An arginine on a loop of the target sits where the two chains of an antibody Fv meet, touched by VH from one side and VL from the other. The target is a ferrous iron transporter FeoA-like domain-containing protein from a Planctomycetota bacterium. Every structure and binding effect described here is computed, not measured.

The target sequence is: MSPSEPSLATLALNHRGIVREVVGNGAAADRLRELGLTRGTSVELLRQAPFGGPMIFSLRGYQLCLRPTEAAKVLVGLSTSPQ

The starting antibody is: VH: EVQLQESGPSLVKPSQTLSLTCSVTGDSITRHQYSWIRKFPGNKLEYMGYINSDGSTYYHPSLKSRISITRDTSKNQHYLQLSSVTTEDTATYYCANNSLGYWGEGTLVTVSA VL: DIVLTQSPATLSVTPGDSVSLSCRASQSVSTFLHWYQQKSHESPRLLIKYARRSVSGIPSRFSGSGSGTDFTLSINSVETEDFGMYFCQQDYYLPETFGGGTKLEIK

Modelled complex:
């Protein structure tokens, strides 16, 4: 059994991920891509509501609210660039 | 269906700028990240950099002072420029759509003194 | 940069054999490890993504496993069209990096 893939749902508070892929081919996945969750986009988790509540991310100069189930569809990697 | 085709000169002199074009058909280049990858003699592959759907770029740190990746969305083309080339830049150059795993056929560029 | 070390460098087999190719990462890349096949004078072809996910159009005899630092590409019952170069690639960290390759050749 492979472990779950790192996603926006697994980001720690105030950590950044770099989008690698939105999984799935349905309307929900297409909508996530249209919101700017495309490969190479840097995304930061700003806030996580408790008990599986909404997550607020910063990307491309705006904020986006996703449920954990939506965030789990967005696979992320890390940057090694100096900050 | 997405197809990628590299084009440009096959021979470049040292100190010149290598310029290549990636022509994309079957989709808009603004929908995906596109990258440049090269394969050296001896089969070593190097990821050079990419241009995102929004036009932002990333360059391999070892190339950052010499590389530029740009695009023309009206022609649906991406461009690689690599300045101050040496014989060590001799390689087969590929453009790729990493999201879909599609690569062009590659173009061999020889840098000879 | 993440170094991916592939072993063996060359693997000589008879068609019908089942084989495993190894890729080891210098640090964890989670499941963000992908496998490509490249035959002579062809562009690379994606075989497996995210360690174990199948790719449309790729024969089922290709499968992948692993996470973290140790990854395996398995080919069940090698066919004559399978001979060529195999590369692993990671995109968990930037820059994305490739392994040195394993040559699969006829014995």
């Amino acid at each position: 059994m492979s472990p779950s893939e790192p996603s926006l749902a697994t980001l720690a508070l105030n950590h950044r991920g770099i989008v690698r892929e939105v999984v799935g081919n349905g309307a929900a996945a297409d909508r996530l891509r249209e919101l700017g969750l495309t490969r190479g986009t840097s995304v930061e988790l700003l806030r996580q509501a408790p008990f599986g509540g909404p997550m607020i991310f910063s990307l491309r100069g705006y904020q986006l609210c996703l449920r954990p189930t939506e965030a789990a569809k967005v696979l992320v990697g890390l940057s090694t660039s100096p900050q | 269906e997405v197809q990628l085709q590299e084009s440009g000169p096959s021979l470049v002199k040292p100190s010149q700028t290598l310029s290549l074009t990636c022509s994309v058909t079957g989709d808009s280049i603004t929908r995906h990240q596109y990258s440049w990858i090269r394969k050296f003699p001896g089969n070593k592959l190097e990821y050079m950099g990419y241009i995102n759907s929004d036009g932002s770029t990333y360059y391999h740190p070892s190339l950052k002072s010499r590389i530029s990746i740009t695009r023309d969305t009206s022609k649906n083309q991406h461009y690689l420029q690599l300045s101050s080339v040496t014989t060590e830049d001799t390689a087969t150059y590929y453009c790729a759509n990493n999201s879909l795993g599609y690569w062009g056929e590659g173009t061999l560029v020889t840098v000879s003194a | 940069d993440i170094v991916l070390t592939q072993s063996p460098a060359t693997l000589s087999v008879t068609p019908g054999d089942s084989v495993s190719l190894s890729c080891r990462a210098s640090q964890s890349v989670s499941t963000f490890l992908h496998w490509y096949q490249q035959k002579s004078h062809e562009s690379p072809r994606l075989l497996i993504k995210y360690a174990r996910r199948s790719v449309s159009g790729i024969p089922s005899r290709f499968s992948g496993s692993g996470s973290g630092t140790d990854f395996t590409l398995s080919i069940n019952s090698v066919e004559t069209e399978d001979f060529g170069m195999y590369f692993c690639q990671q995109d968990y960290y930037l820059p994305e990096t490739f392994g040195g390759g394993t040559k699969l050749e006829i014995k």

That arginine is R39. The site also includes the strand residues R20, E21 and L75 to G77, along with loop residues such as E5, P6 and L78 to P82. Antibody residues are marked VH or VL and numbered sequentially along each chain, while unmarked residues belong to the target.

What does VH N52S + VL L94E do, when VH N52 rests against G40 and VL L94 only grazes R20 and L78 to T80? Predicted affinity is essentially unchanged, so the starting design stays. VL E94 forms a salt bridge with R20 and a backbone hydrogen bond with L78, but VH S52 hardly reaches G40, and VL Y92 loses its hydrogen bond to R20. The gains and losses may cancel.

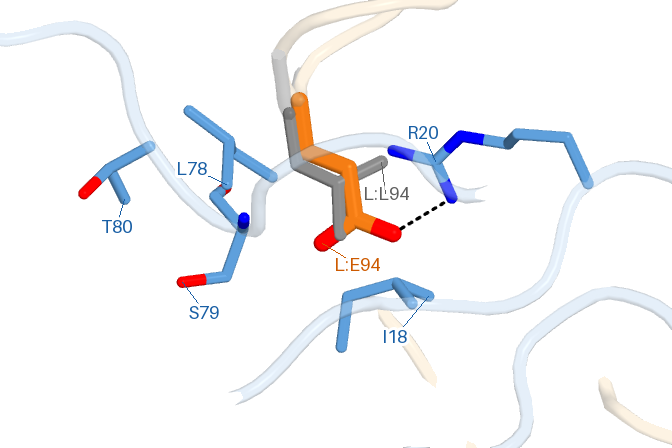
VL L94E near R20, L78 and S79, with the old side chain gray, the new one orange and target residues blue. The close-ups each come from a single predicted structure, whose polar contacts are dashed; only those that persist from model to model count as bonds in the text.

How about VL Y92K + Y93R + E96R, which replaces tyrosines covering P6, G77, L78 and T80, and a glutamate paired with R39? The predicted effect is strongly negative, and no reliable binding pose emerges. Adding so much positive charge near R20 and R39 probably causes repulsion, on top of the lost aromatic packing.

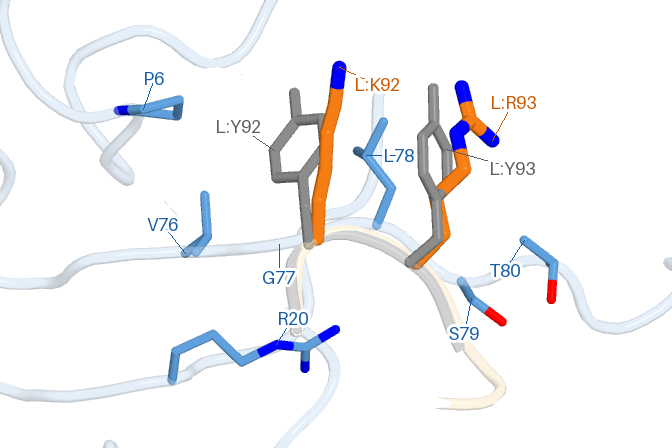
VL Y92K + Y93R laid onto the earlier pose, beside P6, R20, L78 and T80.

VL R53 forms a salt bridge with E5, and VL Y93 lies against L78 and T80, so what comes of VL R53F + Y93M? This design underperforms the start in silico. The phenylalanine only brushes E5, and the methionine keeps L78 but lets go of T80. Either loss could be responsible.

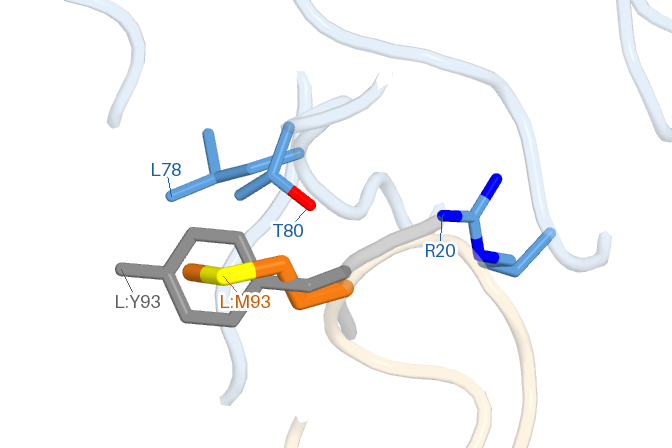
VL Y93M with R20, L78 and T80.

What happens with VH Q33W + VL F32E + VL Y50H? VH Q33 hydrogen-bonds to R39, VL F32 nestles among P6, R20, L75 and V76, and VL Y50 contacts E21 and L75. Predicted affinity decreases sharply, leaving the complex too uncertain to read. Plausibly, glutamate suits that largely nonpolar patch poorly, and tryptophan may crowd R39.

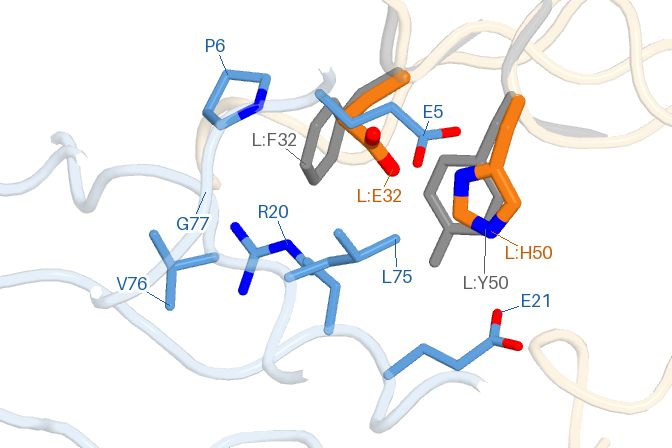
VL F32E + Y50H laid onto the earlier pose, near P6, R20, E21 and L75.

And VH N98M + VL L94E, changing an asparagine that leans on R39 and the leucine that skims R20? The predicted effect is positive, making this the best design so far. VH M98 lies against R39, VL E94 again pairs with R20 and the L78 backbone, and VH N52 gains a hydrogen bond to the G40 backbone. Methionine may suit the arginine's hydrocarbon stem, though neither mutation is tested alone.

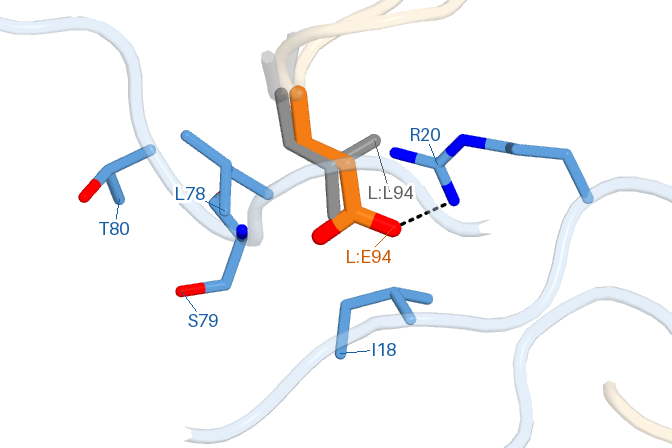
VL L94E among I18, R20, L78, S79 and T80.

On this new background, how does VH Q33E + VL Y92L fare? The glutamine hydrogen-bonds to R39, while the tyrosine spans P6, G77 and L78. Predicted affinity decreases. VH E33 gains a salt bridge to R39, but VL L92 stops packing against G77 and L78, although its backbone bond survives. The lost ring may cost more than the new charge pair returns.

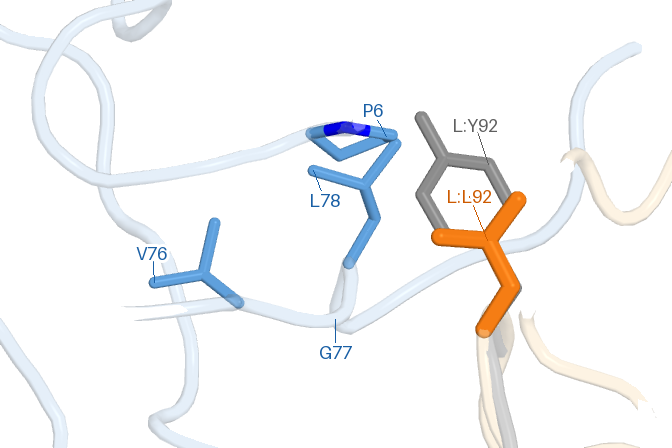
VL Y92L beside P6, V76, G77 and L78.

What follows from VL D91K + E94N, given that VL D91 bonds with both R20 and R39, and VL E94 pairs with R20? The design underperforms badly in silico and has no dependable pose. Removing these acids and setting a lysine by the target's arginines likely turns attraction into repulsion.

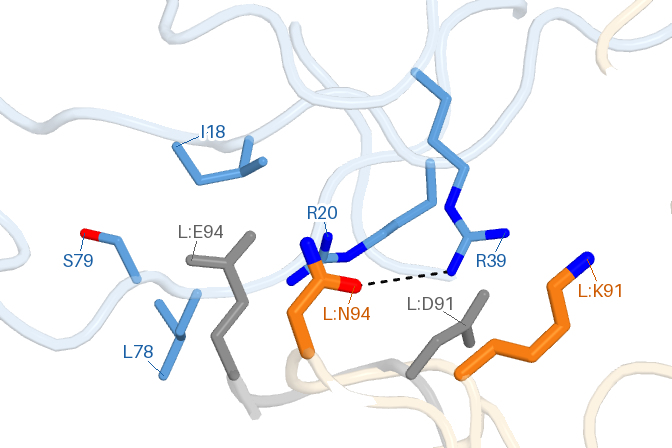
VL D91K + E94N with R20, R39, L78 and S79.

Where does VH Q33E + N52I lead, replacing side chains that hydrogen-bond to R39 and the G40 backbone? Predicted affinity holds about level, and the mutations are not kept. VH E33 forms a salt bridge with R39 and VL E96 adds one with R20, while VH I52 touches G40 without the hydrogen bond. It looks like an even trade.

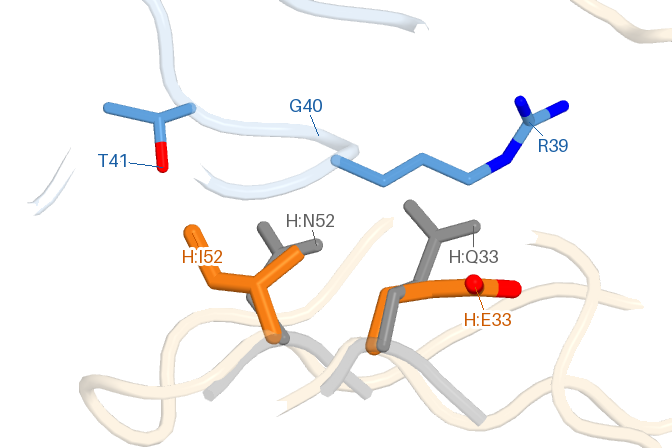
VH Q33E + N52I next to R39, G40 and T41.

VL T31 just brushes E5, while VL Y50 hydrogen-bonds to E21 and covers L75, so what does VL T31S + Y50N bring? Predicted affinity increases, and both mutations carry forward. VL S31 hydrogen-bonds to E5, VL N50 makes only faint contact, and VL R53 switches its salt bridge from E5 to E21. The smaller residues may let the polar partners arrange themselves more favorably.

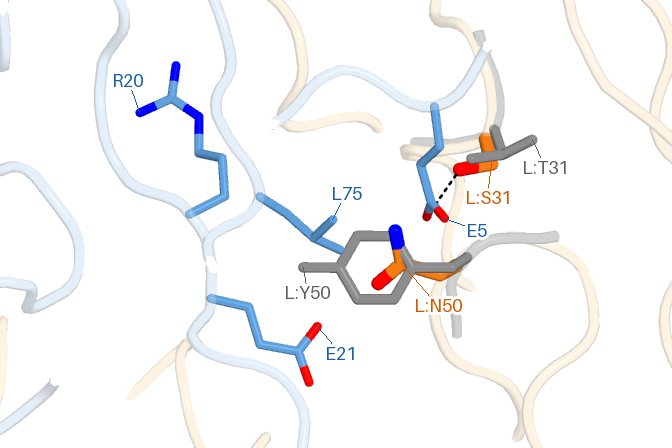
VL T31S + Y50N near E5, R20, E21 and L75.

What if VH Q33E + M98N changes both the glutamine bonded to R39 and the methionine lying against it? The predicted effect is large and negative. VH N98 has no lasting contact, VH E33 touches R39 without a salt bridge, and the hydrogen bonds from VH N52 to G40 and VH S53 to T38 disappear. Since VH Q33E is tolerated in an earlier design that retains VH M98, the methionine may help hold this loop in place.

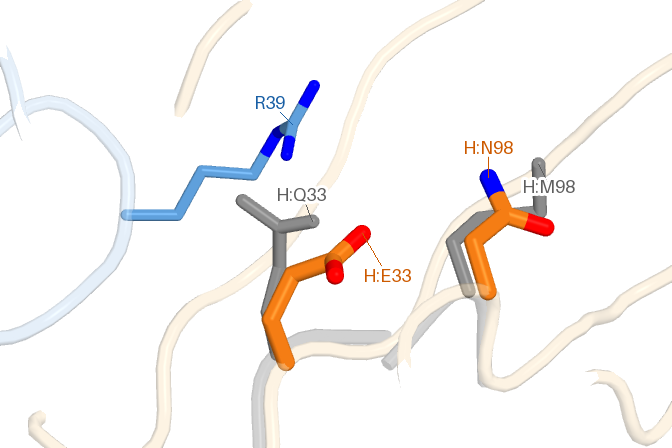
VH Q33E + M98N around R39, with the old binder laid onto the new pose.

How does the interface respond to VH D54N + VL R53Y + VL D91R, at positions that form salt bridges with R60, E21 and R39, respectively? Predicted affinity decreases steeply, with no trustworthy pose to inspect. Each mutation removes a complementary charge, and VL R91 would probably repel the target's arginines as well.

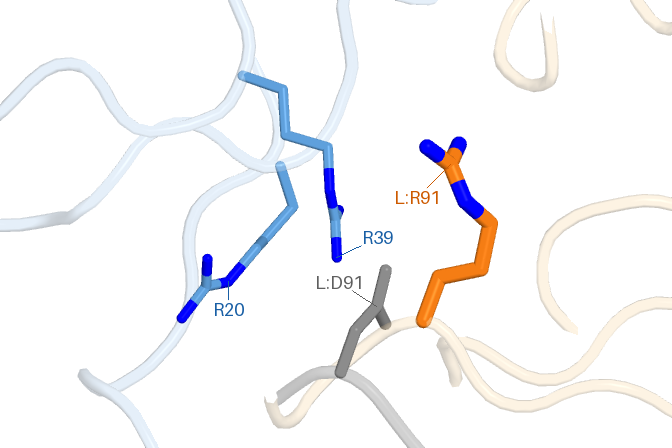
VL D91R with R20 and R39.

What about VH Q33Y + VH N52Y + VL F32L, where the VH residues bond to R39 and G40 and the phenylalanine contacts P6, R20, L75 and V76? In silico, it underperforms the best design so far by a wide margin. VL L32 reaches only P6, and although VH Y33 still hydrogen-bonds to R39, VH M98 loses R39 and VH S53 loses its bonds to T38 and R60. The tyrosines may displace the loop while leucine underfills the patch.

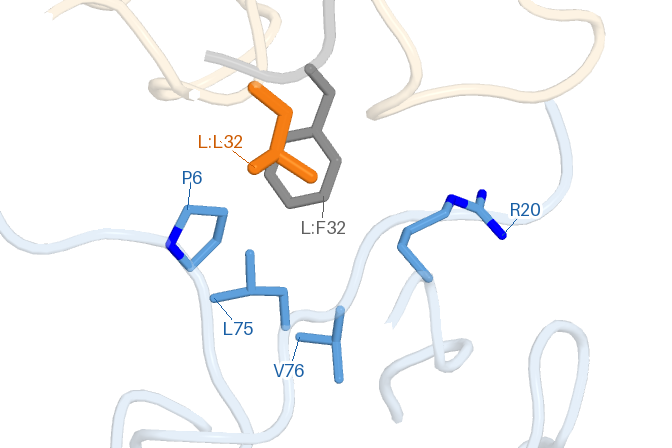
VL F32L facing P6, R20, L75 and V76.

What is the result of VL F32R + D91Y, which swaps out that same phenylalanine and the aspartate engaging R20 and R39? A strongly negative effect is predicted, and the antibody cannot be placed with confidence. A likely reason is that positive charge arrives beside R20 just as a neighboring acid leaves.

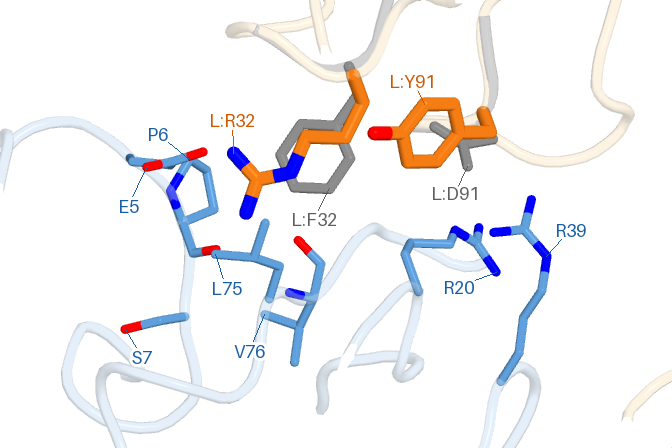
VL F32R + D91Y laid onto the earlier pose, near P6, R20, R39 and L75.

How does VH R31Y + VL N50D + VL Y93R compare? VH R31 grazes T38, VL N50 lightly touches E5, E21 and L75, and VL Y93 rests on L78 and T80. The design heavily underperforms in silico, and its pose is unresolved. Charge may explain this, as the aspartate would sit near E5 and E21, and the new arginine near R20.

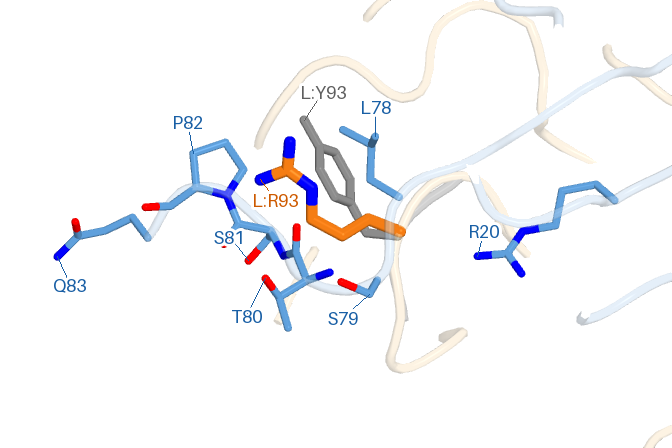
VL Y93R laid onto the earlier pose, with R20 and L78 to Q83.

Neither VH H32 nor VL V29 holds a steady contact, and VL N50 only skims the target, so what does VH H32D + VL V29I + VL N50R do? It outperforms the best design so far in silico and takes its place. VL R50 forms a salt bridge with E21 and lies against L75, which seems to outweigh its closeness to the like-charged R39. VH D32 scarcely reaches R39 and VL I29 stays off the target, so contacts say little about their share.

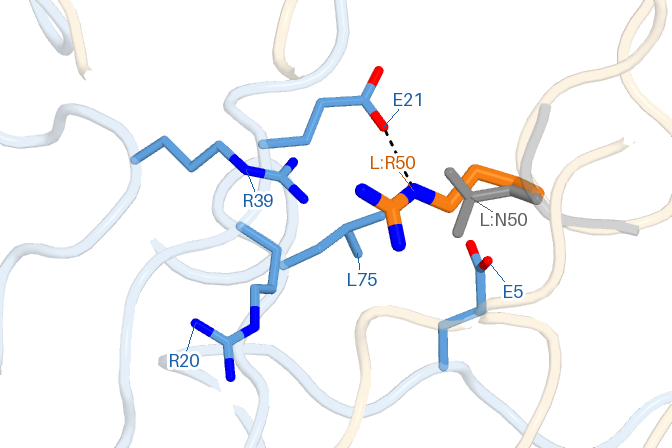
VL N50R among E5, R20, E21, R39 and L75.

What changes with VL F32W + Y93Q, when VL F32 sits among P6, R20, L75 and V76, and VL Y93 now covers L78 and T80 to P82? Predicted affinity decreases greatly. The tryptophan gains G77 and a hydrogen bond to the V76 backbone but loses P6, while the glutamine retains only L78. Lost packing at either position may outweigh the gains, which include salt bridges from VL R50 and VL R53 to E5.

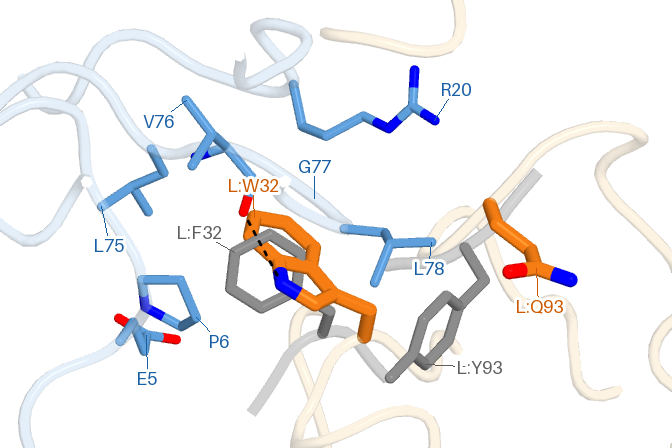
VL F32W + Y93Q beside P6, R20 and L75 to L78.

And what of VL Y92S + E94P, replacing the tyrosine over P6, G77 and L78 and the glutamate bonded to R20 and the L78 backbone? Here the predicted effect is sharply negative. Serine keeps only its backbone bond to L78, and proline merely rests on T80. Serine is probably too small to cover this surface, while proline has neither a charge for R20 nor a backbone NH to donate.

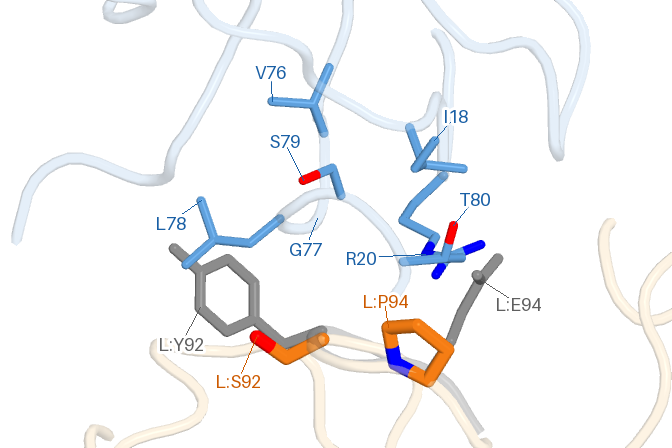
VL Y92S + E94P near R20, G77, L78 and T80.

The best design overall therefore carries VH H32D + N98M and VL V29I + T31S + Y50R + L94E. It far outperforms the starting antibody in silico, and its interface is predicted with confidence.

Its sequence is: VH: EVQLQESGPSLVKPSQTLSLTCSVTGDSITRDQYSWIRKFPGNKLEYMGYINSDGSTYYHPSLKSRISITRDTSKNQHYLQLSSVTTEDTATYYCANMSLGYWGEGTLVTVSA VL: DIVLTQSPATLSVTPGDSVSLSCRASQSISSFLHWYQQKSHESPRLLIKRARRSVSGIPSRFSGSGSGTDFTLSINSVETEDFGMYFCQQDYYEPETFGGGTKLEIK

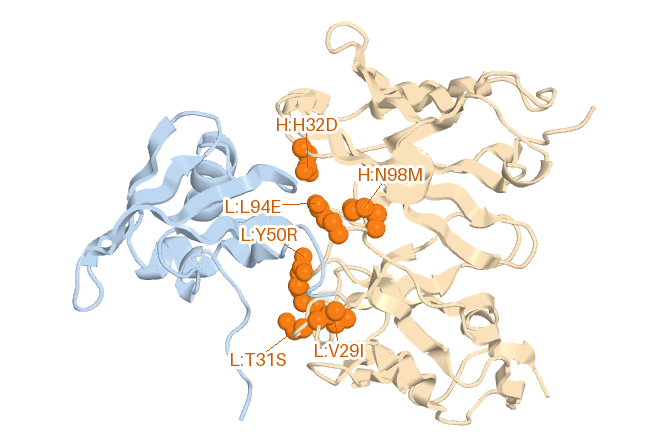
The final complex, with the target pale blue, the antibody pale orange and side chains that differ from the start as orange spheres.

Against this target, the predictions favor matching charges patch by patch. Acids at VL 91, 94 and 96 face R20 and R39, and VH D54 meets R60. The acidic E21 calls for the opposite, supplied by VL K49, VL R50 and VL R53, while the small, polar VL S31 bonds to E5. Around the R39 loop, the favored set is a flexible, nonpolar methionine at VH 98 with compact hydrogen-bonding side chains at VH 33, 52 and 53.

The predictions also favor aromatic packing, with phenylalanine at VL 32 against P6, R20, L75 and V76, and tyrosines at VL 92 and 93 along the stretch from G77 to P82. Because mutations always come in groups here, each single-position preference is an inference. With that caution, the things to avoid are positive charges at VL 91 to 93, the loss of VL D91, smaller or bulkier replacements for those aromatic rings, and a proline at VL 94 that interrupts backbone pairing with L78.